Student: An arginine on a helix of the target, phosphoribosyl-ATP pyrophosphatase from a Candidatus Bathyarchaeota archaeon, meets two loops of this nanobody at once.

The target sequence: MTLEYLNELFEVIKRRVREKPEGSYVASIVKEGVDRVLGKFGEEAFEFASAVCGSGNKVSEAADLLFHYLIVLAASGIELEDVVKELEGRRRH

The starting nanobody: QLQLVESGGGLVQAGGSMRLSCAASRNYYFDSMGWHRQAPGKQRELVAKIRVNKISYADSVKGRFTISRDNTKNTVYLQMNSLKVEDTAVYYCAARTAFSDGTYWGQGTQVTVSS

What surrounds that arginine?

Tutor: Every structure and binding effect here comes from computation, not measurement. Numbering each chain sequentially, it is the target's Arg16, which forms salt bridges with the binder's Asp31 and Asp101. The target also offers a loop from Glu22 to Ser24 and nonpolar surface at Leu9, Tyr25 and Phe67. Each mutant is compared with the template, meaning the best design so far.

Student: What happens with serine in place of Asp31, in CDR1?

Tutor: It scores below the template. The aspartate pairs with the target's Arg16, rests against Ser24 and hydrogen-bonds to the backbone of Tyr25. The mutant has no reliable pose, but a short, neutral serine cannot supply that salt bridge, which is the likely cost.

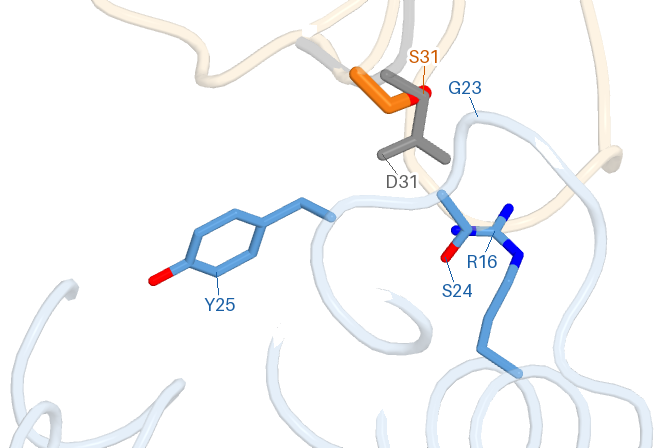
Serine (orange) in place of Asp31 (gray), laid onto the template's pose, with target Arg16, Gly23, Ser24 and Tyr25 in blue. Only one of the repeated predictions is pictured each time, with dashes for its possible hydrogen bonds; the text follows the consensus of the predictions, so the two can differ.

Student: And tyrosine in place of Ala98, in CDR3?

Tutor: Predicted affinity is lower. Alanine's methyl group sits against the target's Phe67. The mutant cannot be placed with confidence, so it is only an inference that there is too little room for a ring.

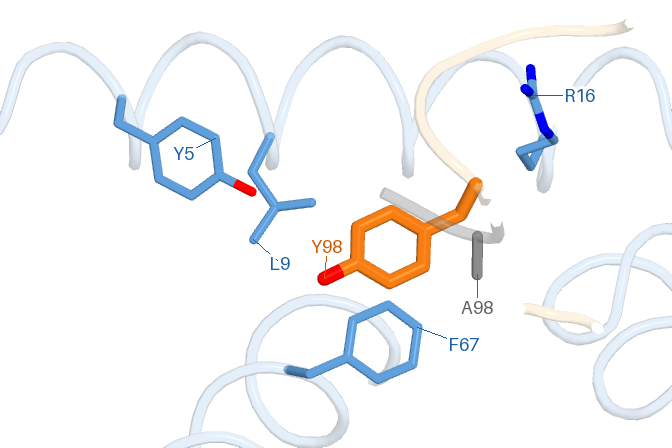
Tyrosine in place of Ala98, with target Tyr5, Leu9, Arg16 and Phe67.

Student: Next door, what about asparagine in place of Thr97?

Tutor: That is expected to hurt. Threonine only grazes the target's Arg16, and the mutant's binding mode is uncertain, so the contacts do not explain the loss. Its branched side chain may help shape CDR3.

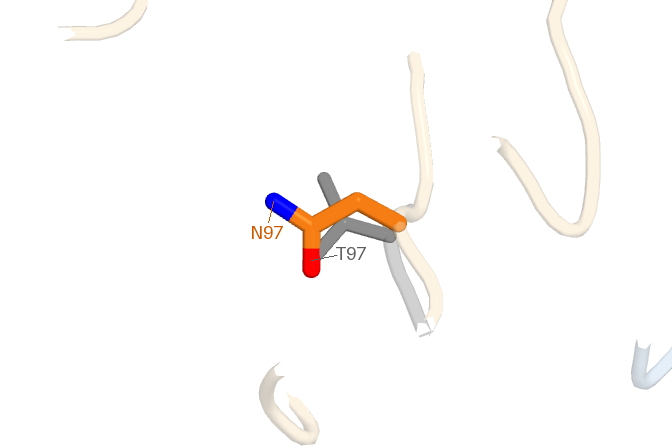
Asparagine in place of Thr97, with no target residue near enough to draw.

Student: Suppose CDR3 takes valine in place of Phe99 and asparagine in place of Ser100?

Tutor: The pair scores below the template. Phe99 lies against the target's Leu9 and Phe67, and its backbone hydrogen-bonds to Tyr5, while the backbone of Ser100 bonds to the target's Arg16. No dependable pose emerges for the mutant. Valine may be too short to cover the nonpolar patch, but either substitution could be responsible.

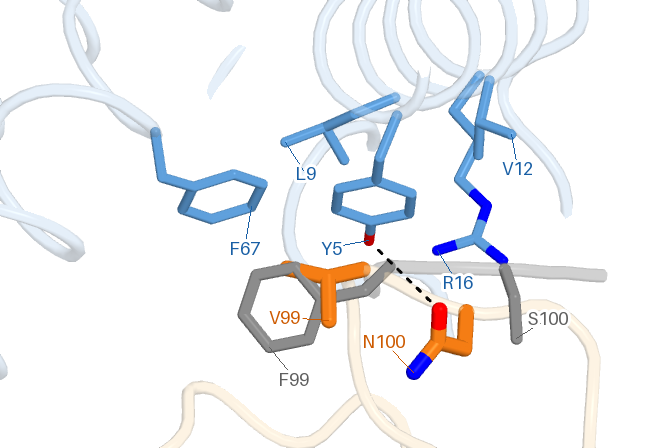
Valine in place of Phe99 and asparagine in place of Ser100, with target Tyr5, Leu9, Val12, Arg16 and Phe67.

Student: How does leucine in place of Asp31 fare?

Tutor: Its predicted affinity is lower, and its placement is unresolved. Leucine branches much as aspartate does, but its hydrocarbon side chain can neither pair with the target's Arg16 nor hydrogen-bond to the Tyr25 backbone. Shape alone seems insufficient.

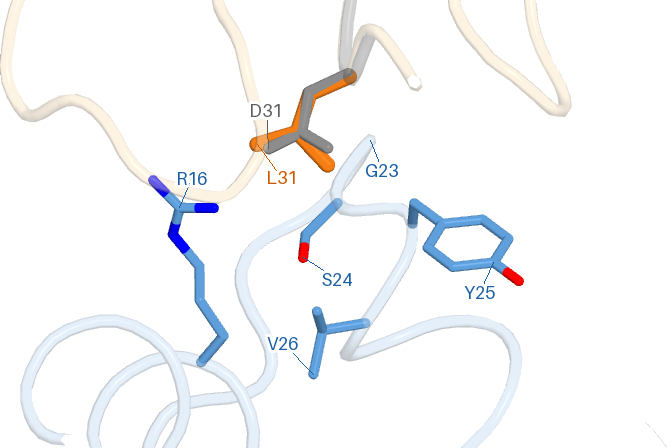
Leucine in place of Asp31, laid onto the template's pose, with target Arg16 and Gly23 through Val26.

Student: And threonine in place of Asp31?

Tutor: It also scores below the template, again without a trustworthy pose. Serine, leucine and threonine differ in size and polarity, yet all lack a carboxylate. That suggests the negative charge facing the target's Arg16 is what matters.

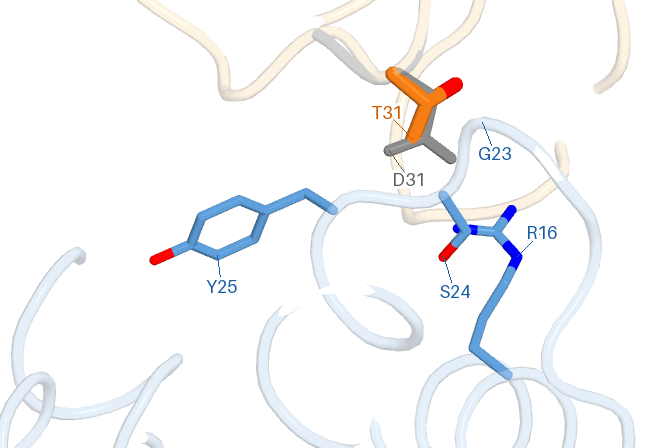
Threonine in place of Asp31, laid onto the template's pose, with target Arg16, Gly23, Ser24 and Tyr25.

Student: What does tyrosine in place of Phe99 do?

Tutor: Predicted affinity is far higher, and this mutant becomes the template. The ring still meets the target's Leu9 and Phe67, although the backbone hydrogen bond to Tyr5 goes. Meanwhile the binder's Ala98 gains contact with the target's Tyr25. The added hydroxyl has no evident partner, so the contacts hardly account for so large a gain; perhaps the loop settles more snugly.

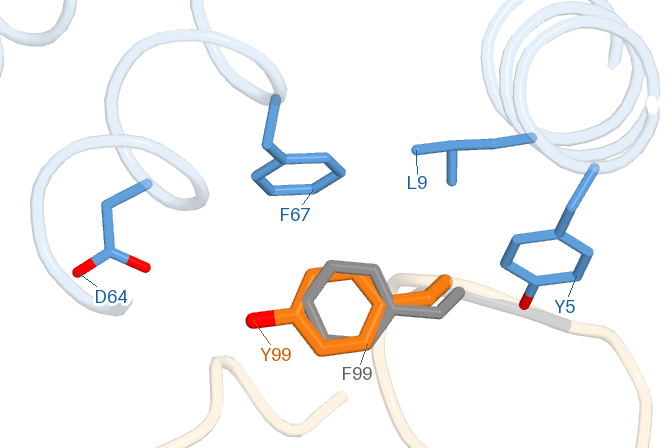
Tyrosine in place of Phe99, with target Tyr5, Leu9, Asp64 and Phe67.

Student: In CDR1, what about histidine in place of Tyr29 together with serine in place of Asp31?

Tutor: That mutant scores far below the template. Tyr29 nestles among the target's Tyr25, Phe67 and His68 and hydrogen-bonds to Lys40 and Glu44. The new arrangement is uncertain, but it probably sacrifices those bonds along with the salt bridge from Asp31 to the target's Arg16. Serine alone is unfavorable in the starting design, though the loss here cannot be apportioned.

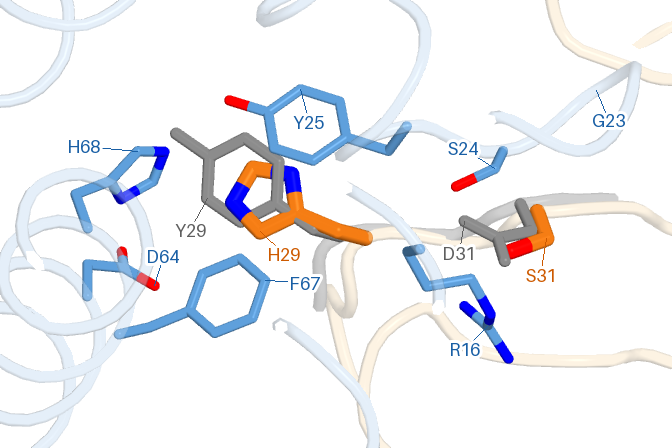
Histidine in place of Tyr29 and serine in place of Asp31, with target residues including Arg16, Tyr25, Phe67 and His68.

Student: What about aspartate in place of Asn53, in CDR2, plus aspartate in place of Ser100?

Tutor: Together they are expected to help, and both enter the template. Position 53 goes from brushing the target's Gly23 to lying near Glu22, a like charge that would ordinarily repel it. Position 100 stays in marginal contact with the target's Val12 and Arg16. Elsewhere, the binder's Asp31 and Arg51 gain close contact with the target's Gly23 and Glu22, respectively. Extra negative charge may suit the target's arginines, but neither substitution can be credited alone.

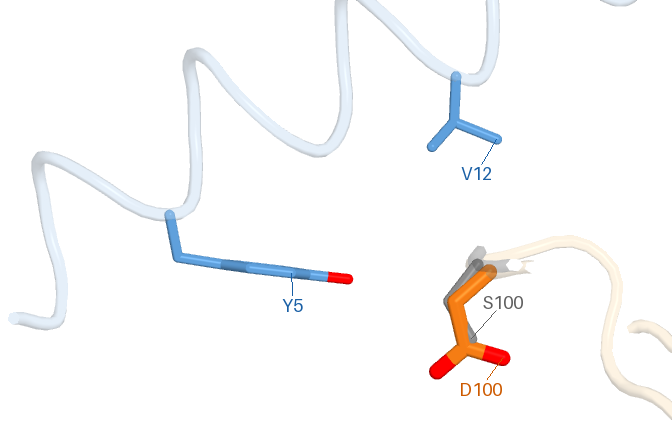
Aspartate in place of Ser100, with target Tyr5 and Val12.

Student: Then isoleucine in place of Asp100?

Tutor: Predicted affinity is lower. Aspartate skims the target's Val12 and Arg16, and isoleucine just as lightly meets Tyr5 and Arg16. It gains no firm nonpolar contact and plausibly gives up a longer-range attraction to the arginine.

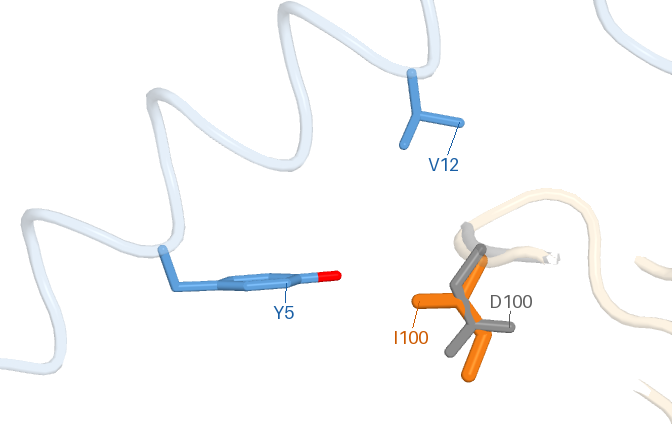
Isoleucine in place of Asp100, with target Tyr5 and Val12.

Student: What does histidine in place of Tyr29 do by itself?

Tutor: It scores below the template. Histidine keeps the contacts with the target's Tyr25, Phe67 and His68, but loses the hydrogen bonds to Lys40 and Glu44 and the template's packing against Lys40 and Asp64. The smaller ring apparently lacks the reach. The binder's Ala98 also loses touch with the target's Phe67, although Tyr99 gains a backbone bond to the target's Tyr5.

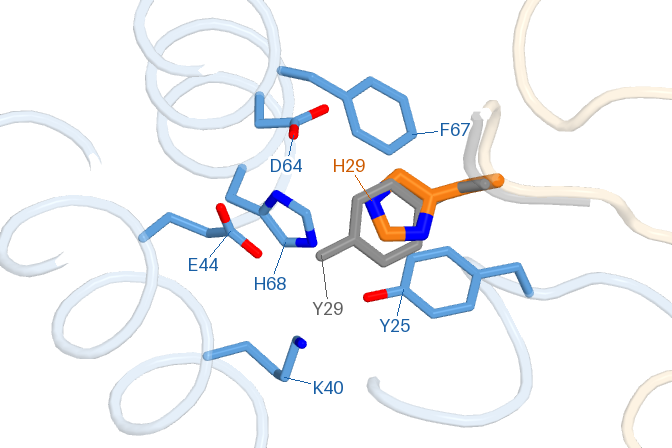
Histidine in place of Tyr29, with target Tyr25, Lys40, Glu44, Asp64, Phe67 and His68.

Student: And threonine in place of Arg51, in CDR2?

Tutor: This scores above the template and replaces it. Threonine keeps the contact with the target's Gly23 but gives up arginine's salt bridge to Glu22. The binder's Lys54 takes over that pairing, and its Asp53 gains a hydrogen bond to the target's Gly23 backbone. A smaller residue may let the two loops fit together better.

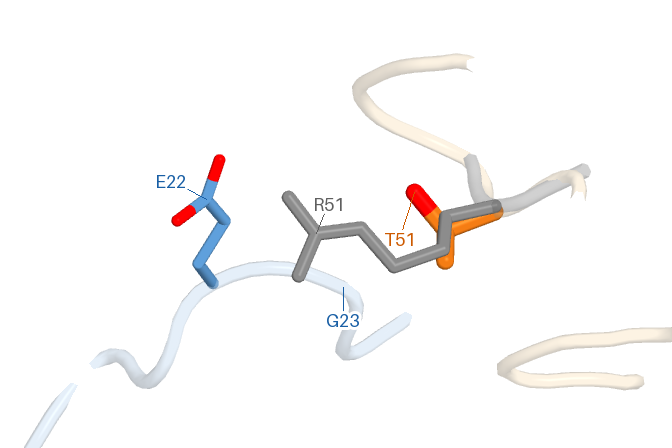
Threonine in place of Arg51, with target Glu22 and Gly23.

Student: What follows from glycine in place of Lys54?

Tutor: Predicted affinity is about the same, and the template keeps lysine. Lysine lies against the target's Glu22 and forms a salt bridge with it, whereas glycine makes no lasting contact. That bridge seems to be worth little, as is common when water competes for surface charges.

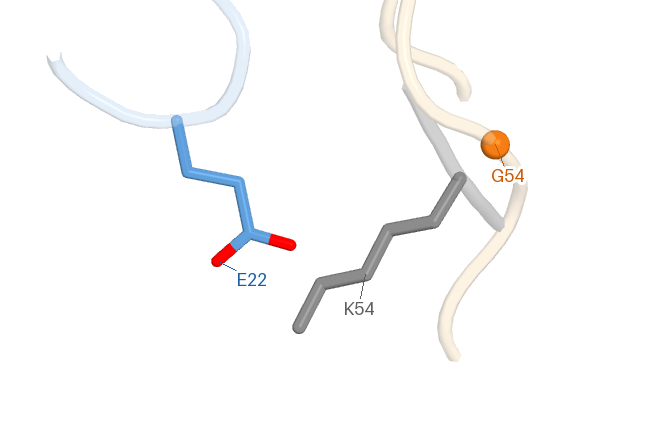
Glycine in place of Lys54, with target Glu22.

Student: Back in CDR3, how about glutamate in place of Ala98?

Tutor: It is expected to hurt greatly. Alanine touches the target's Tyr25 and Phe67. Glutamate keeps both and adds a salt bridge to Arg16, contact with Ser24 and Val26, and hydrogen bonds to Ser24 and the Tyr25 backbone. However, the binder's Asp31 loses its own bond to that backbone, while its Tyr29 and Val52 lose the target's Asp64 and Tyr25, respectively. Glutamate seems to compete with Asp31 and disturb the fit. With the tyrosine result, that argues for a small residue here.

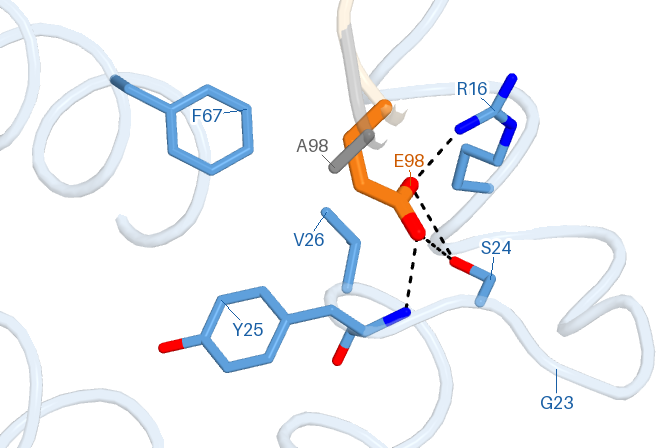
Glutamate in place of Ala98, with target Arg16, Gly23 through Val26, and Phe67.

Student: What about histidine in place of Arg26, in CDR1?

Tutor: It scores roughly level with the template, which stays as it is. Neither side chain holds a steady contact with the target, so there is probably little to gain or lose.

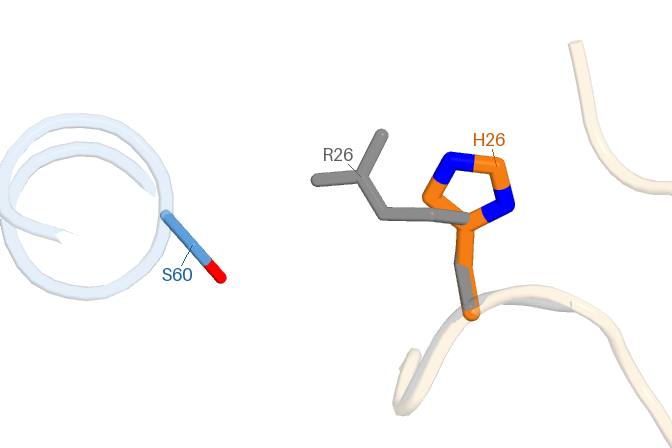
Histidine in place of Arg26, with target Ser60.

Student: And tryptophan in place of Tyr29, with glutamine in place of Asp101 in CDR3?

Tutor: Predicted affinity is far lower. Tryptophan still lies against the target's Tyr25, Phe67 and His68, but trades the hydrogen bonds to Lys40 and Glu44 for one to Asp64. Asp101 forms salt bridges with the target's Arg15 and Arg16, which neutral glutamine merely brushes. Both changes could be costly, and their shares cannot be separated.

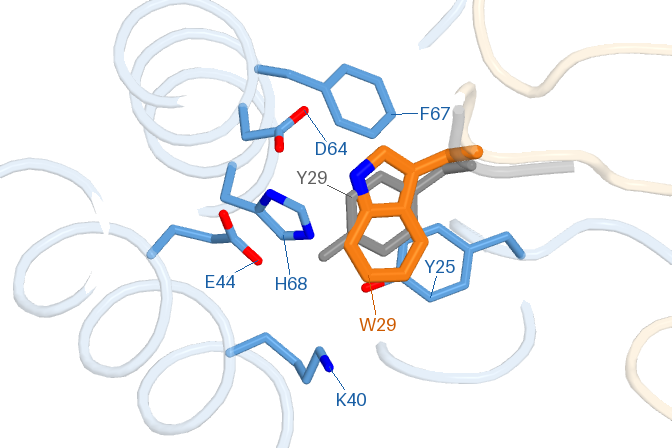
Tryptophan in place of Tyr29, with target Tyr25, Lys40, Glu44, Asp64, Phe67 and His68.

Student: Which design ranks highest overall?

Tutor: The one with threonine in place of Arg51, aspartate in place of Asn53, tyrosine in place of Phe99 and aspartate in place of Ser100. It scores far above the start, and its interface is predicted with confidence.

Its sequence: QLQLVESGGGLVQAGGSMRLSCAASRNYYFDSMGWHRQAPGKQRELVAKITVDKISYADSVKGRFTISRDNTKNTVYLQMNSLKVEDTAVYYCAARTAYDDGTYWGQGTQVTVSS

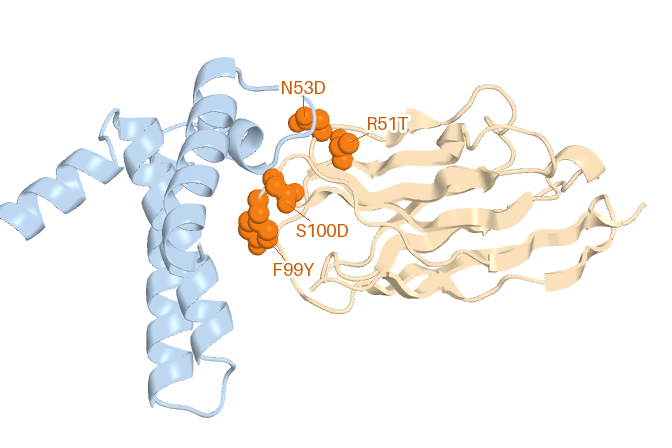
The whole final complex, with the target pale blue, the binder pale orange and side chains that differ from the start as orange spheres.

Student: So what does this target want from a binder?

Tutor: The predictions favor carboxylates facing its arginines: Asp31 at the target's Arg16, Asp101 at both Arg15 and Arg16, and aspartate over isoleucine at nearby position 100. They also favor two binder tyrosines around the target's Phe67. Tyr99 covers the target's Leu9 as well, while Tyr29 joins its aromatic cluster and reaches Lys40 and Glu44.

Small side chains suit binder positions 98 and 51, with alanine against the target's Tyr25 and Phe67, and threonine joining the binder's Val52 and Asp53 at the target's Gly23. Binder positions 26 and 54 tolerate the substitutions tried.

The predictions argue against neutralizing Asp31, enlarging Ala98 or exchanging Tyr29 for a ring that misses its polar partners. They also warn against adding a salt bridge at the expense of neighboring contacts.